# Editing a minibinder against dethiobiotin synthase

The target is dethiobiotin synthase from Streptococcus ruminantium, possibly a single domain of it: MQEYHVGEYTVFIPELMTEAGVGSNPEKTDLFLLGGFARLQQLPNNQLKINGPGGLVYELKGKQLYLSLLDDES

The starting binder has 84 residues: SEMNRMAIKLLRILVRYLVENADGMSEAEIRQQLSYILRLAEKIEDKEAAVRHLRRAYEKLPRLFYEAAKQSPESFALYKRVIQ

Folding the sequences together gives this model.
């Protein structure tokens, strides 16, 4: 797992999903990954907005977000 | 291997998304997504599985797929398999 920050949120992403790099804004409130297929944003109300294709799994535990694939048994 | 299986699954997910949403995307977005998909496919050991999924992207976007694939020899080798 690789660790990233989106505002107040800590995001844990499998290396397979980050090995081509990730994009972020200077304020670290917006994160683009998977070549732009997915985007994570902290909104002005401090909620986390998630955009991405079906088949990705986002597990939010407080301010920690974990990404995985839908049929991944781990 | 587990990593190869996960990479094939990710490729399938991303190709499906691109094919389903391409009509609403700019060419710049499509080129960026195709480049990412090709780089992912280059890491997959089971080339027949990778080519099977890539073919769906080629059939939807043949010109842009070719343009993305010609950017590197490894991507172009995949392209040649796709068009057979």
């Amino acid at each position: 797992m690789q660790e990233y920050h989106v505002g107040e949120y800590t995001v844990f992403i499998p290396e397979l999903m980050t090995e081509a790099g990730v994009g972020s804004n200077p304020e670290k409130t917006d994160l683009f990954l998977l070549g732009g297929f997915a985007r994570l944003q902290q909104l002005p109300n401090n909620q986390l907005k998630i955009n991405g294709p079906g088949g990705l799994v986002y597990e939010l535990k407080g301010k920690q977000l974990y990404l995985s694939l839908l049929d991944d048994e781990s | 291997s587990e990593m190869n299986r996960m990479a094939i699954k990710l490729l399938r997910i991303l190709v499906r998304y691109l094919v389903e949403n391409a009509d609403g995307m700019s060419e710049a977005e499509i080129r960026q997504q195709l480049s990412y998909i090709l780089r992912l496919a280059e890491k997959i050991e089971d080339k027949e599985a990778a080519v099977r999924h890539l073919r769906r992207a080629y059939e939807k976007l043949p010109r842009l797929f070719y343009e993305a694939a010609k950017q590197s020899p490894e991507s172009f080798a995949l392209y040649k398999r796709v068009i057979q």

The site is mostly loops. The target offers hydrophobic side chains (L16, M17, L34, F37, P53, L69), several glycines and an acidic stretch (D71, D72, E73), and the binder meets it with two helices.

All structures and binding effects here are computed, not measured. Each round makes one edit to the parent sequence, the best design so far.

## Round 1: I37L

Binder I37, in helix 2, rests against target F37. Does its isomer leucine make a difference?

Predicted binding is improved, and I37L is carried forward. Leucine still meets F37, perhaps with a better-fitting shape. Elsewhere, binder R5 gains salt bridges to target D71 and E73.

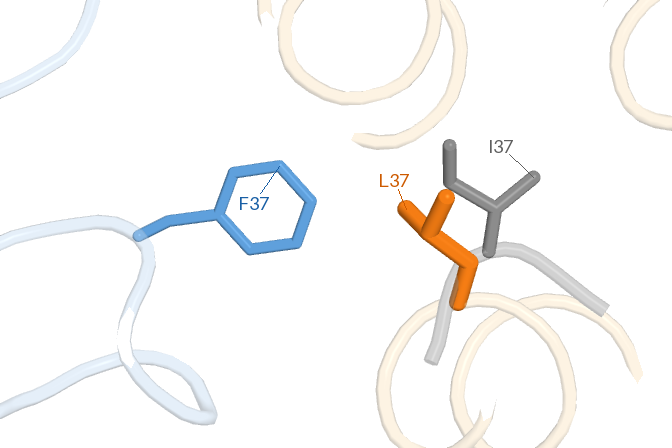
I37L beside target F37, with the old side chain gray, the new one orange and target residues blue. These views use one predicted model apiece and draw its polar contacts as dashes; the discussion ignores those that don't recur across predictions.

## Round 2: L14D

In helix 1, binder L14 contacts target F37 and P53. What happens with aspartate here?

Predicted binding is sharply reduced, and the binder cannot be placed reliably. A charge is probably costly against these nonpolar rings.

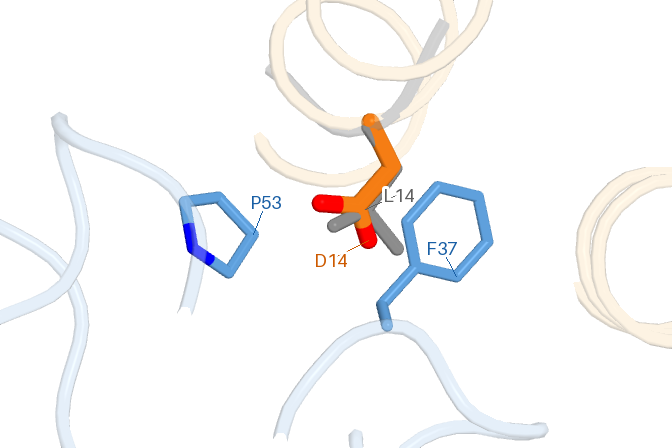
L14D, laid onto the parent sequence's pose, with target F37 and P53.

## Round 3: L14S

How does small, uncharged serine fare in place of binder L14 against target F37 and P53?

The modelled interface deteriorates greatly. Serine touches F37 but not P53, which suggests that the position needs leucine's hydrophobic reach.

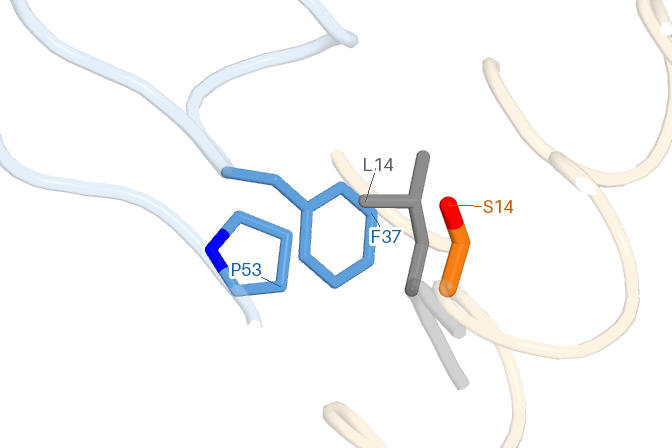
L14S with target F37 and P53.

## Round 4: L37E

Binder L37 lies against target F37. What does glutamate do there?

The edit is predicted to be deleterious. Glutamate finds no lasting partner, probably because a carboxylate is a poor match for a phenyl ring.

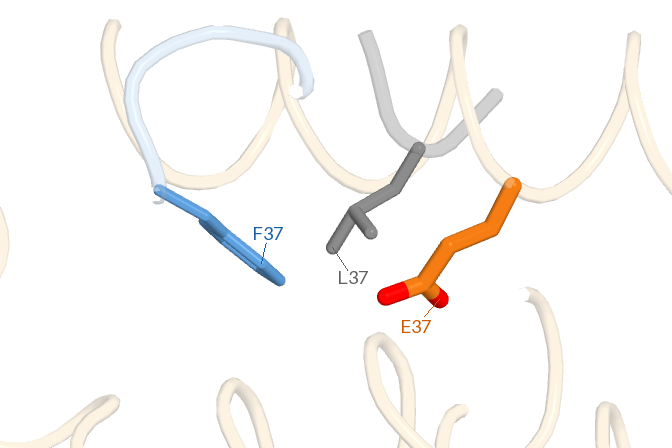
L37E with target F37.

## Round 5: Y36E

Binder Y36, in helix 2, hydrogen-bonds to the backbone of target M17 and touches L34, G35 and F37. Can glutamate stand in?

Predicted binding is greatly reduced. Glutamate keeps the last three contacts but not the hydrogen bond. The likely cost is placing a charge against a nonpolar patch.

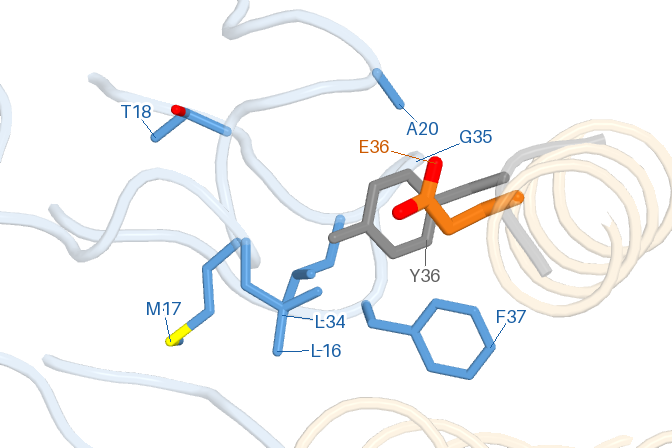
Y36E with target M17, L34, G35 and F37.

## Round 6: Q32Y

Binder Q32, in helix 2, only grazes target G35. What follows from a larger tyrosine?

The modelled interface deteriorates, although the ring lies against target G35 and G36. Binder R5 loses its salt bridge to target E73, but the local contacts offer no explanation.

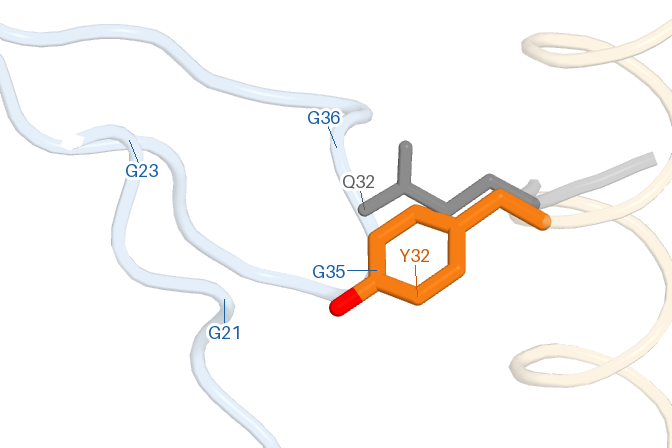
Q32Y with target G21, G23, G35 and G36.

## Round 7: R39I

Binder R39, in helix 2, has no consistent contact with the target. How does isoleucine compare?

Predicted binding is reduced. Isoleucine reaches target A20, while binder R5 and K9 lose salt bridges to the acidic stretch. Those losses may outweigh one small hydrophobic contact.

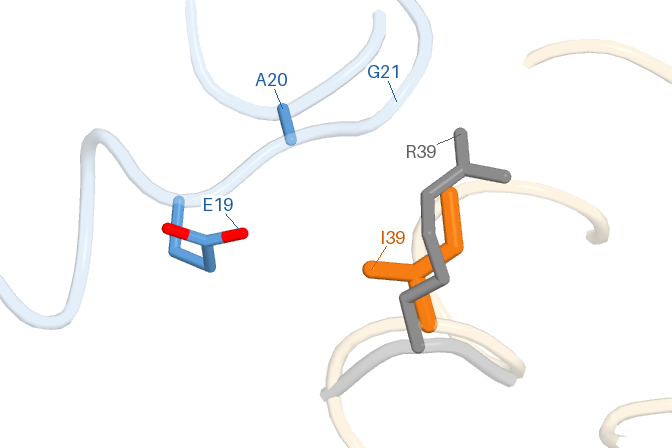
R39I with target E19, A20 and G21.

## Round 8: R5K

Binder R5, in helix 1, forms salt bridges with target D71 and E73. Is lysine, also positive, interchangeable with it?

The swap is predicted to be deleterious. Lysine holds neither partner, perhaps because spanning two carboxylates takes arginine's broad guanidinium group.

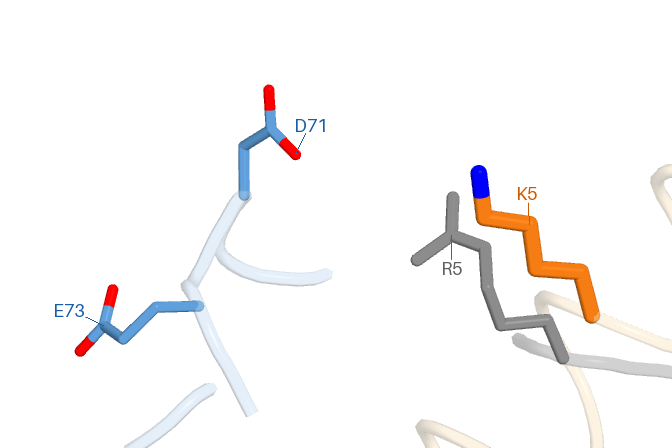
R5K with target D71 and E73.

## Round 9: Y36I

Binder Y36 bonds to the target's M17 backbone and covers L34, G35 and F37. What if it becomes isoleucine?

The modelled interface deteriorates. Isoleucine touches target A20, G35 and F37 but gives up L34 and the hydrogen bond. It costs less than glutamate, plausibly because it is nonpolar.

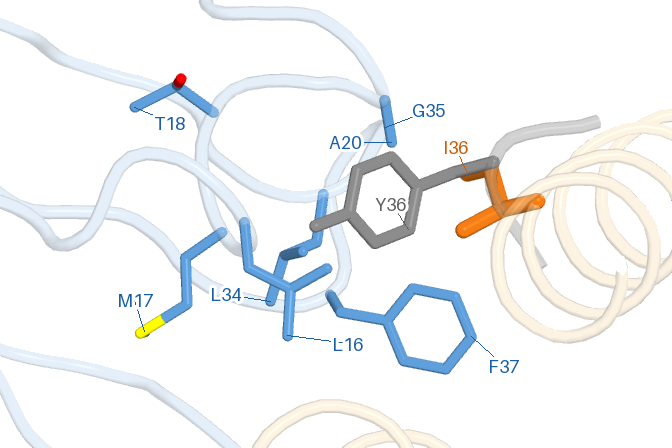
Y36I with target M17, A20, L34, G35 and F37.

## Round 10: Y36H

Histidine would keep a ring where binder Y36 meets target M17, L34, G35 and F37. How does it do?

Predicted binding is strongly reduced. Histidine contacts target A20, L34, G35 and F37, without the bond to M17. Its ring may be too polar for this patch.

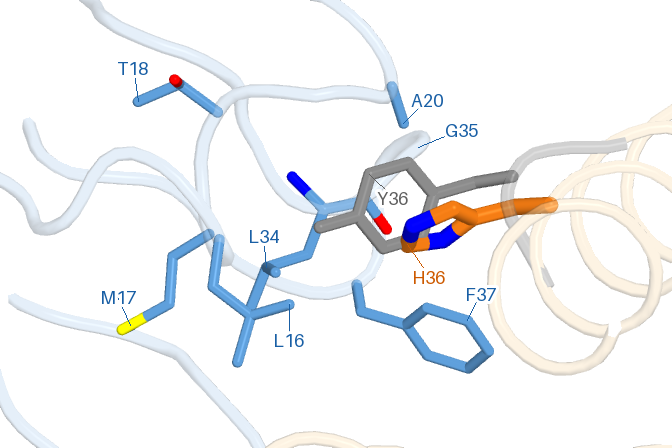
Y36H with target M17, A20, L34, G35 and F37.

## Round 11: L10I

Binder L10, in helix 1, sits among target L16, M17 and L69. Does switching to isoleucine matter?

The edit is predicted to be highly deleterious. Contact with M17 disappears, as do both salt bridges from binder R5. Branching nearer the backbone may spoil the fit and shift the helix.

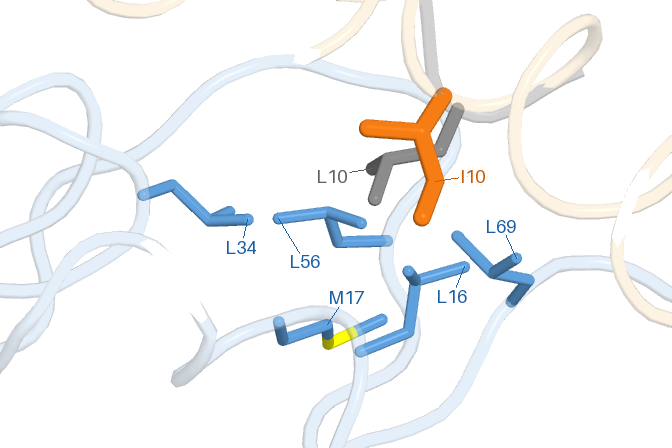
L10I with target L16, M17 and L69.

## Round 12: A7H

Binder A7, in helix 1, just brushes target L16. What comes of a bulkier histidine?

Predicted binding is essentially unchanged, and the edit is not kept. Histidine settles against L16 while binder L10 loses target L69, so gain and loss may cancel.

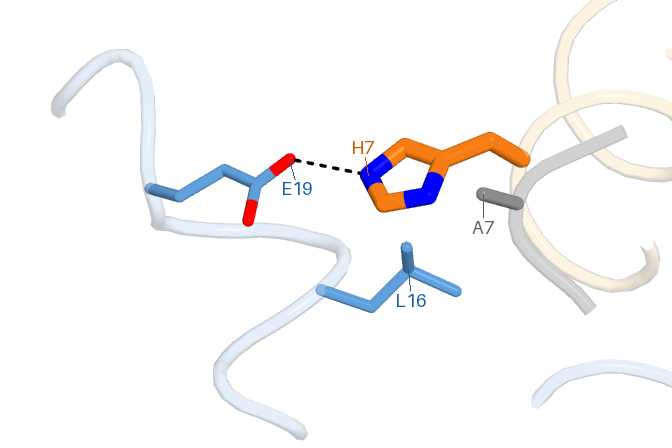
A7H with target L16 and E19.

## Round 13: Q32V

Binder Q32 makes only glancing contact with target G35. Does compact, nonpolar valine suit the spot?

Predicted binding is reduced. Valine rests on G35, and binder R5 loses its bridge to target D71. As with tyrosine, added contact here brings no net benefit, possibly because the position favors a flexible polar residue.

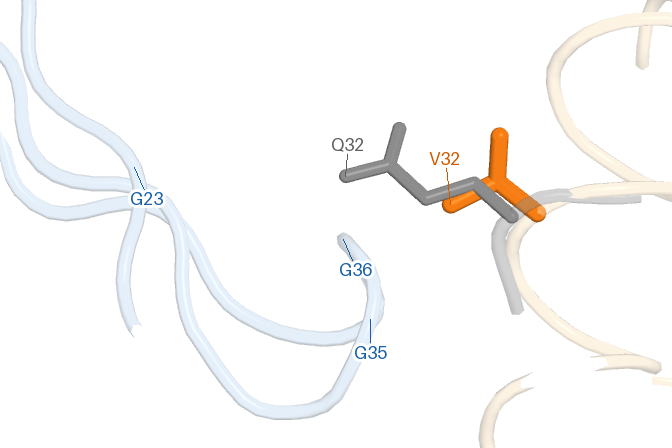
Q32V with target G23, G35 and G36.

## Round 14: L14F

Binder L14 touches the rings of target F37 and P53. What happens when phenylalanine brings a ring of its own?

The modelled interface deteriorates severely, with no dependable binding arrangement. Alongside aspartate and serine, this suggests that the position needs both hydrophobicity and a particular size.

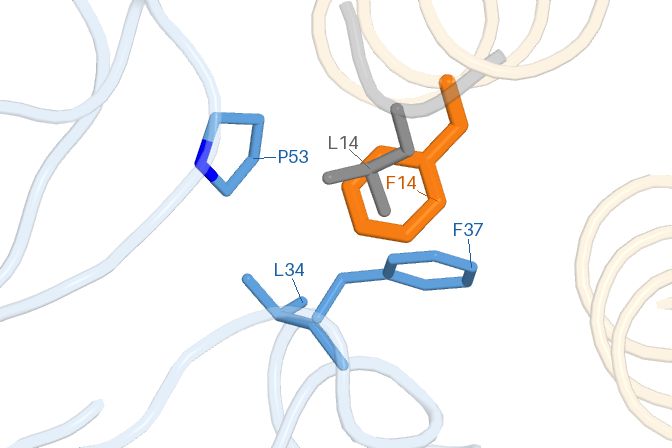
L14F with target L34, F37 and P53.

## Round 15: Y36V

Binder Y36 spans target L34, G35 and F37 and bonds to the M17 backbone. Where does valine leave things?

The edit is predicted to be about neutral, and tyrosine stays. Valine contacts target A20, L34 and F37, so the hydrogen bond appears dispensable. Unlike isoleucine it retains L34, and unlike glutamate and histidine it is nonpolar, a combination that may be what counts.

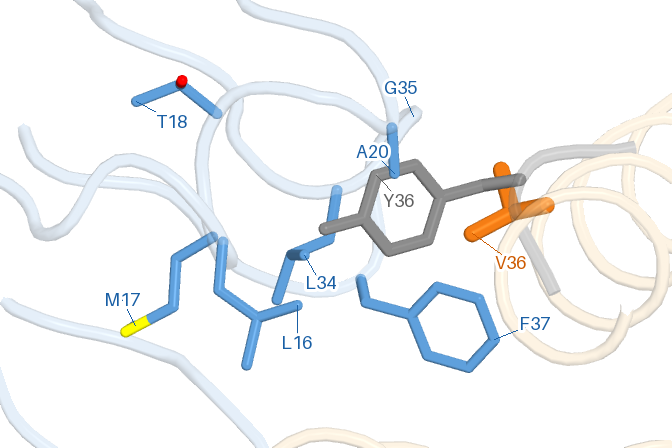
Y36V with target M17, A20, L34, G35 and F37.

## Round 16: E2P

Binder E2, at the start of helix 1, lies near target D71, which is also negative. What does proline do here?

The modelled interface improves, and E2P joins the parent sequence. Proline has no stable target contact, but binder M6 gains target L70 and binder I13 gains target L56. Relief of charge repulsion is a likely reason, and a helix's first turn usually tolerates proline.

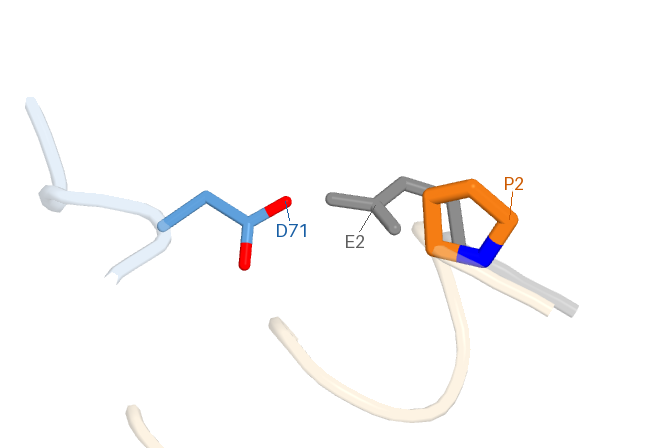
E2P with target D71.

## Round 17: R5K

With E2P in place, binder R5 still pairs with target D71 and E73. How does lysine fare in this setting?

Predicted binding is reduced again, this time greatly. Lysine loses both partners, and binder K9 loses its bridge to target D72. Arginine's geometry seems to matter beyond its charge.

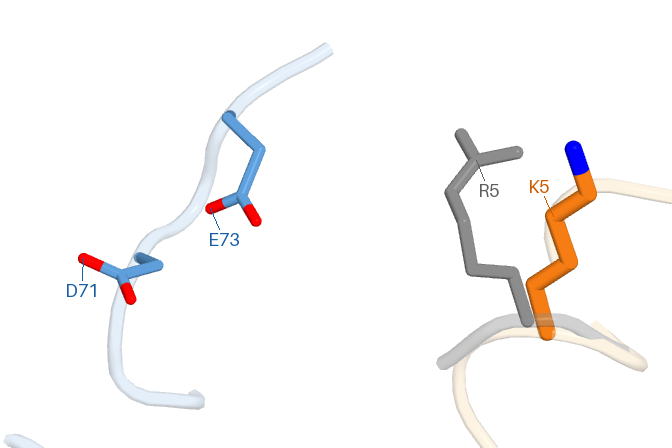
R5K with target D71 and E73.

## Round 18: M6R

Binder M6, in helix 1, lies along target L69, L70 and D71. What does arginine bring, so near the acidic stretch?

The edit is predicted to be deleterious. Arginine keeps only L69 and forms no salt bridge, while binder R5 loses its bridge to D71. Methionine's nonpolar packing probably serves better than another charge.

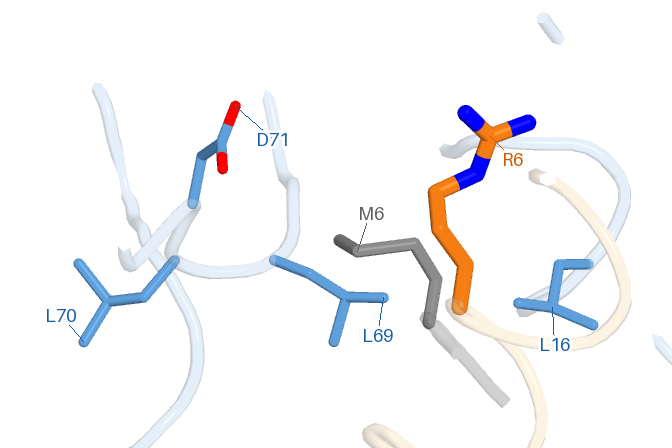
M6R with target L16, L69, L70 and D71.

## The resulting design

The best design carries I37L and E2P, and its predicted binding is greatly improved over the start: SPMNRMAIKLLRILVRYLVENADGMSEAEIRQQLSYLLRLAEKIEDKEAAVRHLRRAYEKLPRLFYEAAKQSPESFALYKRVIQ

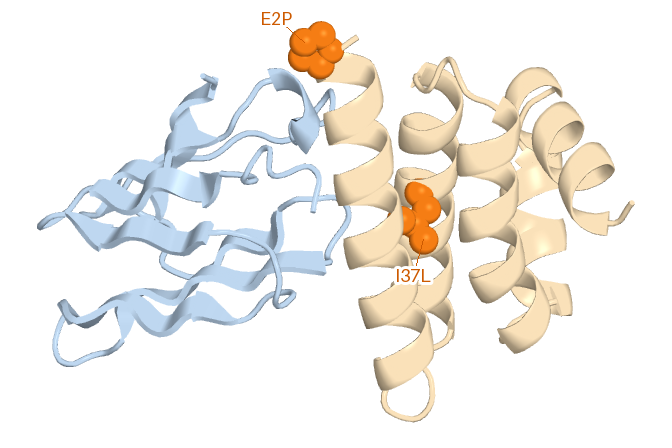
The final complex, with the target pale blue, the binder pale orange and the E2P and I37L side chains as orange spheres.

## What this target wants

The predictions favor a closely fitted hydrophobic cluster around target F37, built from binder L14, Y17, L18, Y36 and L37, with binder L10 against target L16 and M17. Leucine is the best residue tried at binder positions 10, 14 and 37. Position 36 accepts tyrosine or valine, does worse with isoleucine, and does much worse with histidine or glutamate.

At the target's acidic stretch, they favor arginine at binder position 5, methionine at 6, and proline over glutamate at 2. Binder K9 pairs with target D72, and binder Q33 bonds to the target's G36 backbone, though these two, like Y17 and L18, are untested by edits.

The predictions argue against charged or small polar residues in the hydrophobic cluster, an aromatic ring at binder position 14, and extra packing from positions 32 or 39 that comes at the expense of salt bridges.